# Reading substitutions in a nanobody against ribosomal protein bS16

The target is small ribosomal subunit protein bS16 from Bacillota: MAVKIRLKRMGAKKQPYYRIVVADERTARDGKSIALLGHYKPVGEKSVEIDAEKAKEWLNKGAKPTDTVAKLFKQNGITK

The starting binder is a 122-residue nanobody (VHH): EVQVVESGGGLVQPGGSLRLSCAASGFNFNDKYSVVGWYRQAPGNQHERVAIISYRGRTKYPDSVKGRFTISRDNAKNTGYLQMNSLKSEDTAVYYCATGKLTRGRLYIGYWGQGTQVTVSS

The predicted pose of the binder on its target:
Amino acid sequence: MAVKIRLKRMGAKKQPYYRIVVADERTARDGKSIALLGHYKPVGEKSVEIDAEKAKEWLNKGAKPTDTVAKLFKQNGITK
Amino acid sequence: EVQVVESGGGLVQPGGSLRLSCAASGFNFNDKYSVVGWYRQAPGNQHERVAIISYRGRTKYPDSVKGRFTISRDNAKNTGYLQMNSLKSEDTAVYYCATGKLTRGRLYIGYWGQGTQVTVSS
């Protein structure tokens, strides 16, 4: 049973906006998440807002980030 | 360990004022890339950034608070402030101080306080 950290799309097609969430890998992409870790805006005024301590805690519990989330974490110094 | 602690919240009548303070440790406000932000969250809503200030003093505010809220920072004291004037009931929320960095137009916010309650009650 794997717990993943992934992006959940919130914005319109032309204005992507994402939540960074912890979810069971069997949960549908639009289904209920276990926890909210932050927000990501990839275009426009680009921003990454992450609760760094909460993110590290979930990584230590074995949550597996998707490739995209792992890149965001690495770029911002979030490691186990 | 980075710690961020807010203070100054409370109960205030509409039209009143409050000044919030944000004390940081383990994170250096003299870092020329540092930013300080204030966010708020009412029950059932997503968080909203209400102010942000760069190292050089550039500020941004959403229309909902522009003209009423003023963010400032004292880098020597490692402290940020939010002056809130002309408060309205819709400003009722938990207010969070947050810190991070702005480089090459990319904003990262990674450190958050536990919040201070502001209640505007008529």
């Amino acid at each position: 049973m794997a717990v993943k950290i992934r992006l959940k799309r919130m914005g319109a097609k032309k204005q992507p906006y994402y939540r960074i969430v912890v979810a069971d890998e069997r949960t549908a992409r639009d289904g209920k998440s276990i926890a909210l870790l932050g927000h990501y805006k990839p275009v426009g005024e680009k921003s990454v807002e992450i609760d760094a301590e909460k993110a590290k805690e979930w990584l230590n519990k074995g949550a597996k980030p998707t490739d995209t989330v792992a890149k965001l974490f690495k770029q911002n110094g979030i490691t186990k | 360990e980075v710690q961020v602690v807010e203070s100054g919240g409370g109960l205030v009548q509409p039209g009143g004022s409050l000044r919030l303070s944000c004390a940081a440790s383990g994170f250096n406000f003299n870092d020329k890339y540092s930013v300080v932000g204030w966010y708020r969250q009412a029950p059932g809503n997503q968080h909203e950034r209400v102010a942000i200030i760069s190292y050089r003093g550039r500020t941004k505010y959403p229309d909902s608070v522009k003209g009423r809220f003023t963010i400032s920072r004292d880098n020597a004291k490692n402290t940020g402030y939010l002056q809130m004037n002309s408060l309205k009931s819709e400003d009722t929320a938990v207010y969070y101080c947050a810190t991070g960095k702005l480089t090459r137009g990319r904003l990262y916010i990674g450190y958050w306080g536990q919040g201070t309650q502001v209640t505007v009650s008529s």

The site centers on target strand K46 to I50, with flanking loop residues E45 and D51, nearby H39, and helix residues A52, E53, Q75 and N76. Binder CDR3 residues L107, I109 and G110 hydrogen-bond to the target's backbone between K46 and A52. From the binder framework, Y39, H47 and R49 converge on target E49, while K60 forms a salt bridge with target E45.

Numbering is sequential along each chain, not by an antibody scheme. All structures and binding effects here are computed, not measured. Each design is compared with the incumbent, the best design so far.

## Design 1: R106K

Binder R106, in CDR3, only grazes target K46 and Q75. With lysine there, predicted binding is far weaker, and the start remains the incumbent.

The variant cannot be placed reliably on the target. Both residues are positive, and arginine's faint contacts do not explain so large a difference.

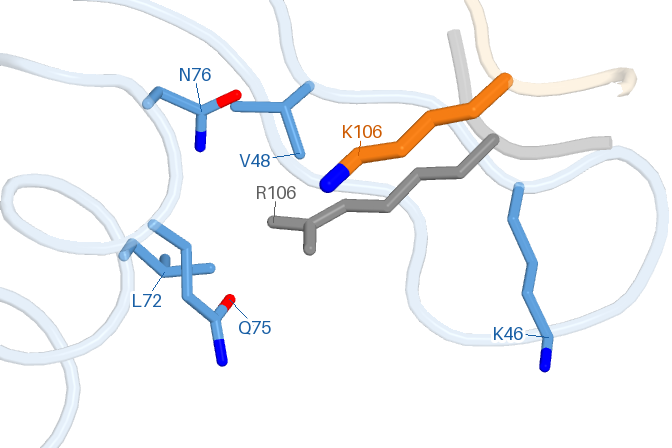
R106K near target K46, V48 and Q75, with the old side chain in gray, the new one in orange and target residues in blue. The close-ups each come from a single predicted structure, whose polar contacts are dashed; only those that persist from model to model count as bonds in the text.

## Design 2: Y108I

Isoleucine replaces CDR3 residue Y108, which rests against target V48 and N76. The design ranks worse and is set aside.

No dependable binding geometry emerges. Isoleucine is hydrophobic but lacks the flat ring and hydroxyl, which suggests that hydrophobicity alone is insufficient here.

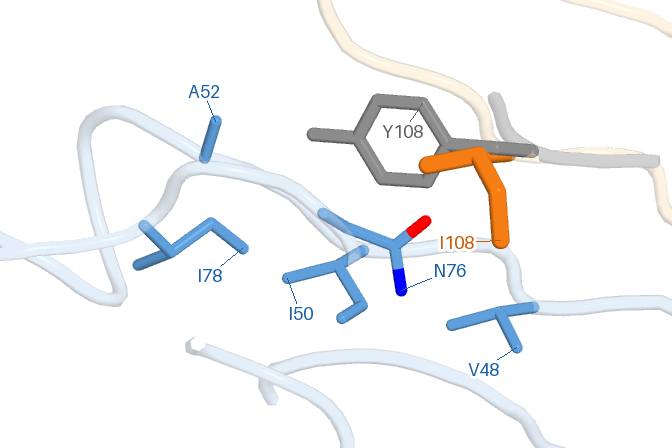
Y108I overlaid on the incumbent's pose, with target V48, I50 and N76.

## Design 3: G110S

CDR3 residue G110 makes a backbone hydrogen bond with target A52, and serine gives it a small polar side chain. The substitution is predicted to improve binding and is carried forward.

S110 keeps that bond and adds hydrogen bonds to both the backbone and side chain of target N76, plausibly tying the loop to the helix. Nearby, binder Y108 gains contact with target Q75, and binder R106 now lies close to the similarly charged target K46.

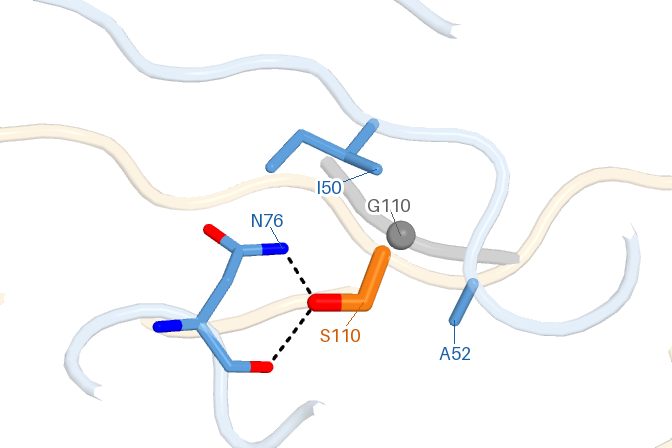
G110S with target I50, A52 and N76.

## Design 4: I109R

The backbone of CDR3 residue I109 bonds to target V48, I50 and N76, while its side chain lies against target E49. Arginine here is strongly disfavored by the calculation, so isoleucine stays.

One might expect a salt bridge to target E49, but no trustworthy complex is obtained. Binder R49 already pairs with that carboxylate, and a long, flexible residue may support the strand pairing less well.

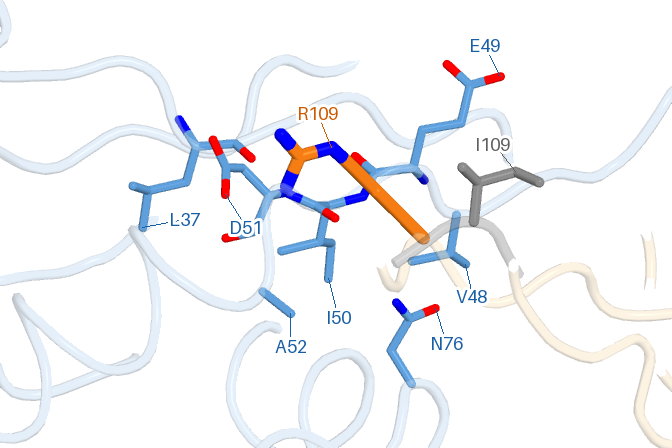
I109R superimposed on the incumbent's pose, beside target V48, E49, I50 and N76.

## Design 5: Y111W

Tryptophan enlarges the ring of CDR3 residue Y111, which touches target A52. Predicted binding is essentially unchanged, and the incumbent keeps tyrosine.

W111 reaches target E53 as well as A52, but the extra contact apparently adds little.

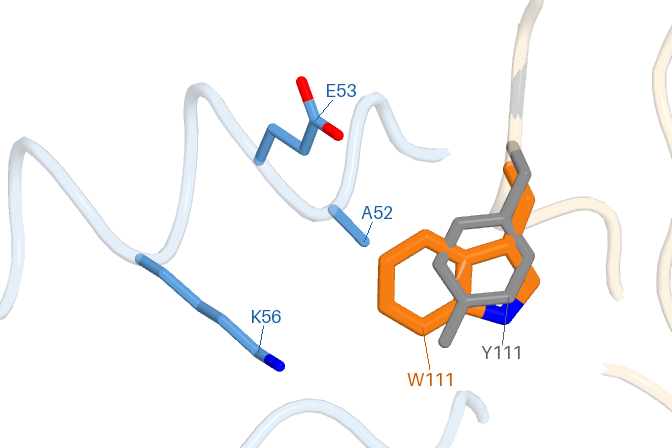
Y111W with target A52, E53 and K56.

## Design 6: I109N

Asparagine replaces binder I109, which pairs with the target strand and leans on target E49. This is expected to reduce affinity sharply and is not kept.

The bound arrangement is uncertain. Asparagine is polar and less inclined to form strands than isoleucine, so both packing and backbone pairing may suffer.

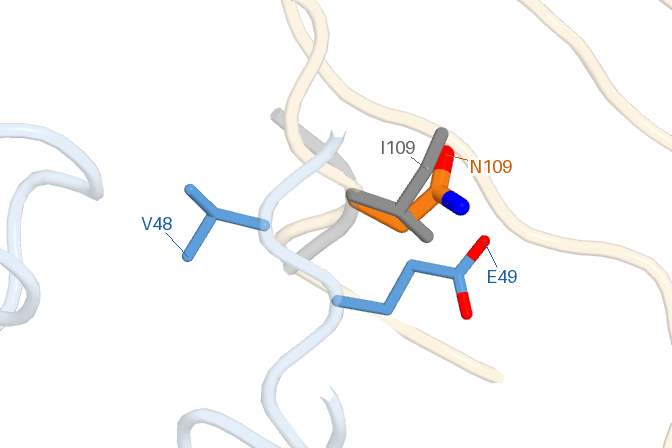
I109N laid over the incumbent's pose, next to target V48 and E49.

## Design 7: Y108Q

Binder Y108, now in contact with target V48, Q75 and N76, becomes glutamine. The design ranks far worse, leaving the incumbent in place.

There is no reliable model of the new contacts. Glutamine can hydrogen-bond, but it probably cannot replace a broad ring lying between the target's strand and helix.

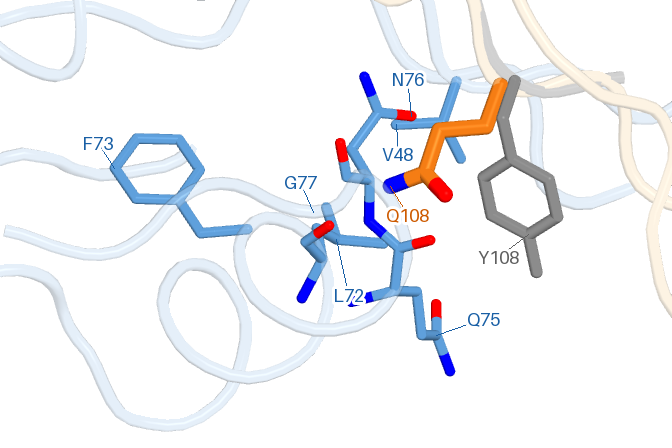
Y108Q overlaid on the incumbent's pose, among target V48, L72, Q75 and N76.

## Design 8: I109L

Leucine swaps binder I109 for its isomer, at a position that touches target E49 and bonds to target V48, I50 and N76. Predicted binding is weaker, and I109 is retained.

L109 preserves the strand pairing and the E49 contact but loses the backbone hydrogen bond to target N76. Taken with arginine and asparagine, this suggests that isoleucine's branch at the β-carbon helps hold the backbone extended.

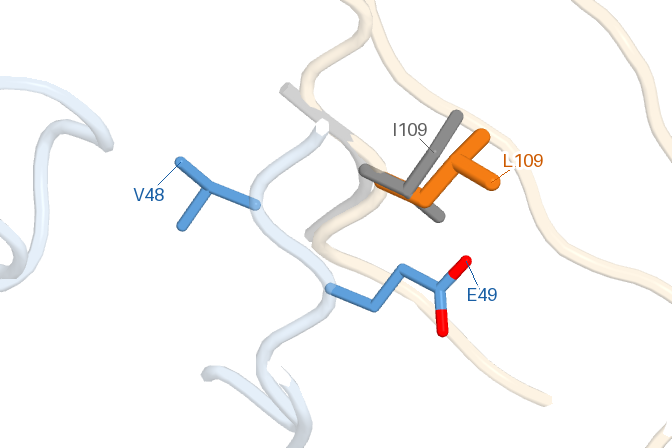
I109L with target V48 and E49.

## Design 9: R106V

In the incumbent, binder R106 lies against target K46 and V48, its positive charge close to that of K46. Substituting valine is predicted to improve binding greatly, and the new incumbent carries both G110S and R106V.

V106 contacts target K46 without the electrostatic repulsion, a likely source of the gain. Charge cannot be everything, since lysine and arginine rank so differently. Valine's compact, β-branched shape may also suit the start of the paired strand.

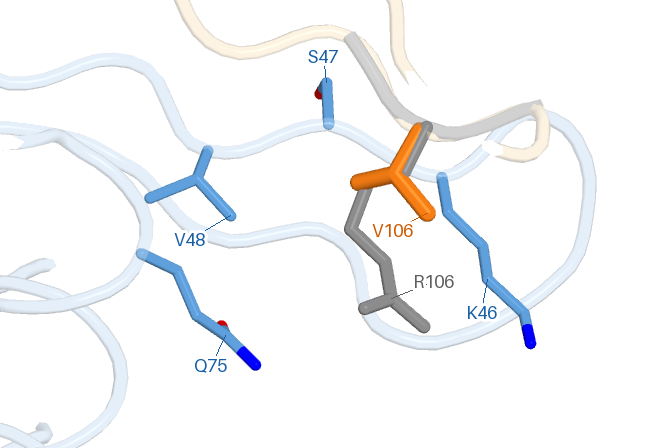
R106V with target K46, S47, V48 and Q75.

## Design 10: G105P

Proline replaces CDR3 residue G105, which has only glancing contact with target K46. The calculation disfavors the change, so glycine stays.

P105 is just as peripheral, but binder S110 loses its hydrogen bond to the backbone of target N76. Proline's restricted backbone may shift the loop enough to disturb a contact several residues away.

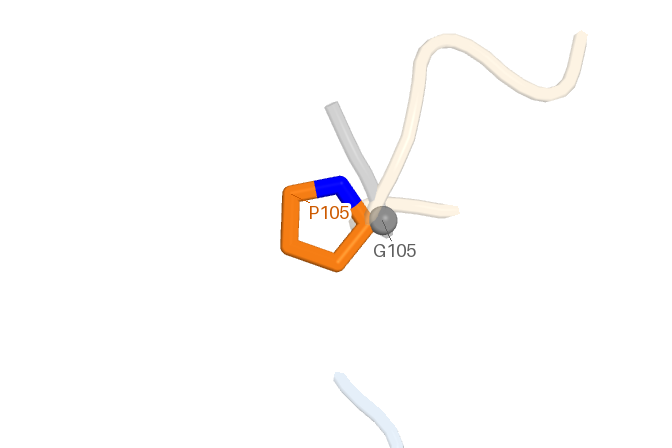
G105P, with no target residue near enough to be drawn.

## Design 11: Y108Q

Glutamine replaces binder Y108, this time with V106 present, where the ring still meets target V48, Q75 and N76. Predicted binding is again much weaker, and the substitution is dropped.

As before, the complex cannot be modelled with confidence. The improvement at position 106 evidently does not make the tyrosine dispensable.

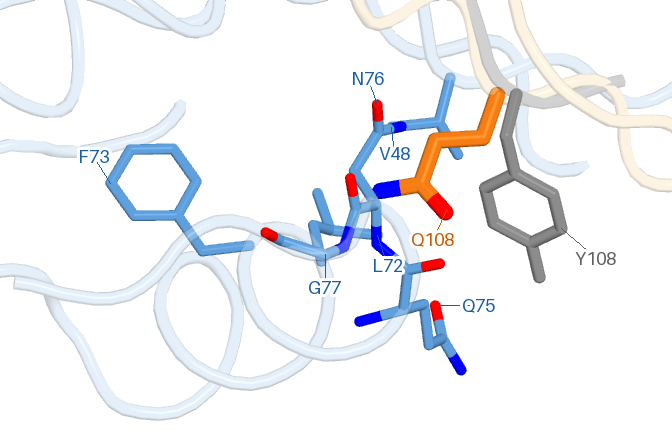
Y108Q superimposed on the incumbent's pose, with target V48, Q75 and N76.

## Design 12: L107N

CDR3 residue L107 pairs with the backbone of target K46 and V48 and touches target S47. With asparagine in its place, the design ranks about the same, and the incumbent stands.

N107 keeps the backbone bonds and loses the S47 contact, while binder R49 switches its salt bridge from target E49 to E45. Position 107 seems to contribute mainly through its main chain.

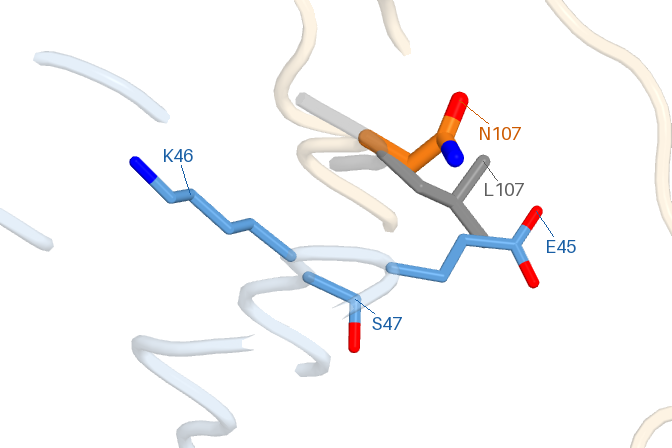
L107N with target E45, K46 and S47.

## Design 13: V106M

Methionine lengthens binder V106, which sits against target K46. The substitution is predicted to impair binding, so valine remains.

M106 touches target K46, S47 and V48, yet binder S110 loses its bond to the backbone of target N76. Broader contact need not help, and a long, flexible side chain may position the loop less well than valine even when uncharged.

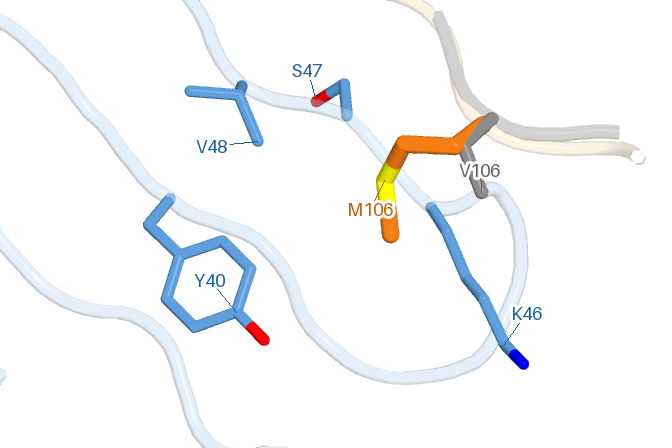
V106M with target Y40, K46, S47 and V48.

## Design 14: Y108N

Asparagine puts a short amide where binder Y108 spans target V48, Q75 and N76. A large loss of affinity is expected, and the incumbent is unchanged.

The variant's placement is unresolved. Asparagine has even less reach than glutamine and presumably leaves much of that surface uncovered.

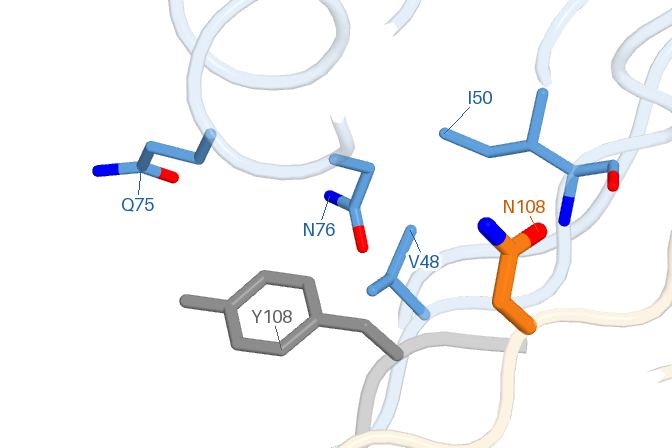
Y108N laid over the incumbent's pose, near target V48, I50, Q75 and N76.

## Design 15: Y108E

Glutamate brings a negative charge to the place where binder Y108 meets target V48, Q75 and N76. This design ranks far worse and is discarded.

The calculation settles on no credible complex. Beyond losing the ring, the binder may pay to desolvate a carboxylate against these uncharged residues.

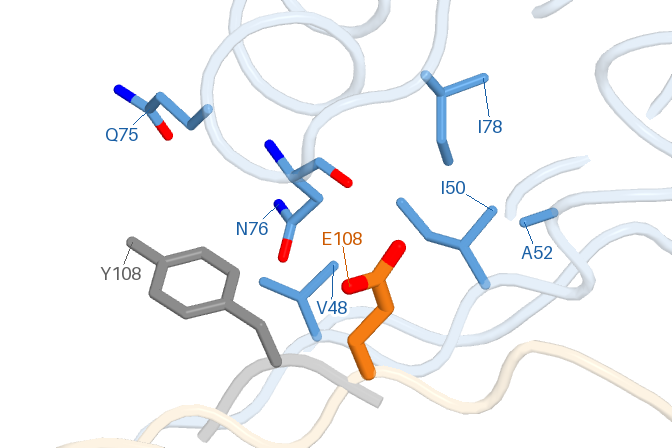
Y108E overlaid on the incumbent's pose, with target V48, I50, Q75 and N76.

## Design 16: L107W

Tryptophan adds bulk at binder L107, which touches target S47 and bonds to the backbone of target K46 and V48. Predicted binding hardly changes, so leucine is kept.

W107 retains those contacts and reaches target E45. Binder V106 picks up target S47, and binder R49 again trades target E49 for E45. That both asparagine and tryptophan are tolerated supports a mainly backbone role here.

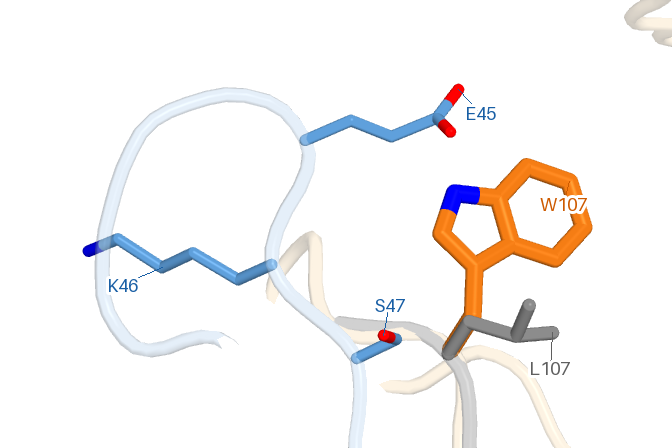
L107W with target E45, K46 and S47.

## The resulting design and what the target wants

The best overall is design 9, which combines G110S with R106V. It ranks far better than the start, and its interface is predicted with moderate confidence.

Its sequence is: EVQVVESGGGLVQPGGSLRLSCAASGFNFNDKYSVVGWYRQAPGNQHERVAIISYRGRTKYPDSVKGRFTISRDNAKNTGYLQMNSLKSEDTAVYYCATGKLTRGVLYISYWGQGTQVTVSS

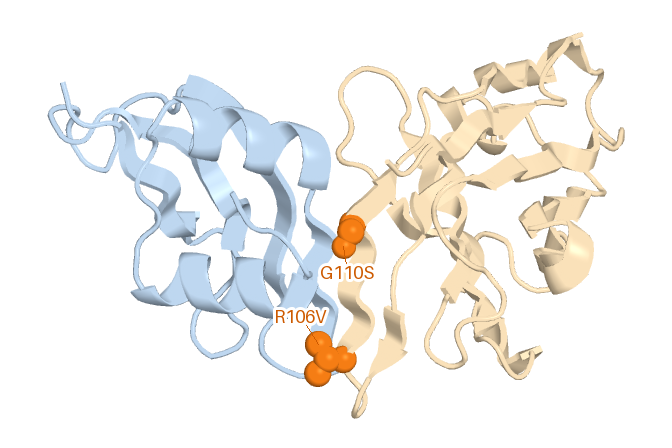
The whole final complex, with the target in pale blue, the binder in pale orange and the substituted binder side chains V106 and S110 as orange spheres.

The predictions favor a CDR3 that pairs its backbone with target K46 to A52 through binder positions 107, 109 and 110. Along that stretch they prefer compact, neutral valine at 106 beside target K46, tyrosine at 108 across target V48, Q75 and N76, β-branched isoleucine at 109 against target E49, and serine's small hydroxyl at 110 for target N76. Binder positions 107 and 111 tolerate the substitutions tried, without predicted gain.

The modelled interface also includes binder Y39, H47 and R49 around target E49, binder K60 at target E45, and binder W112 at target I50 and D51, although no substitution tests these framework positions.

The calculations disfavor long or positive side chains at binder position 106, proline at 105, loss of the aromatic ring at 108, and every replacement tried at 109, even leucine.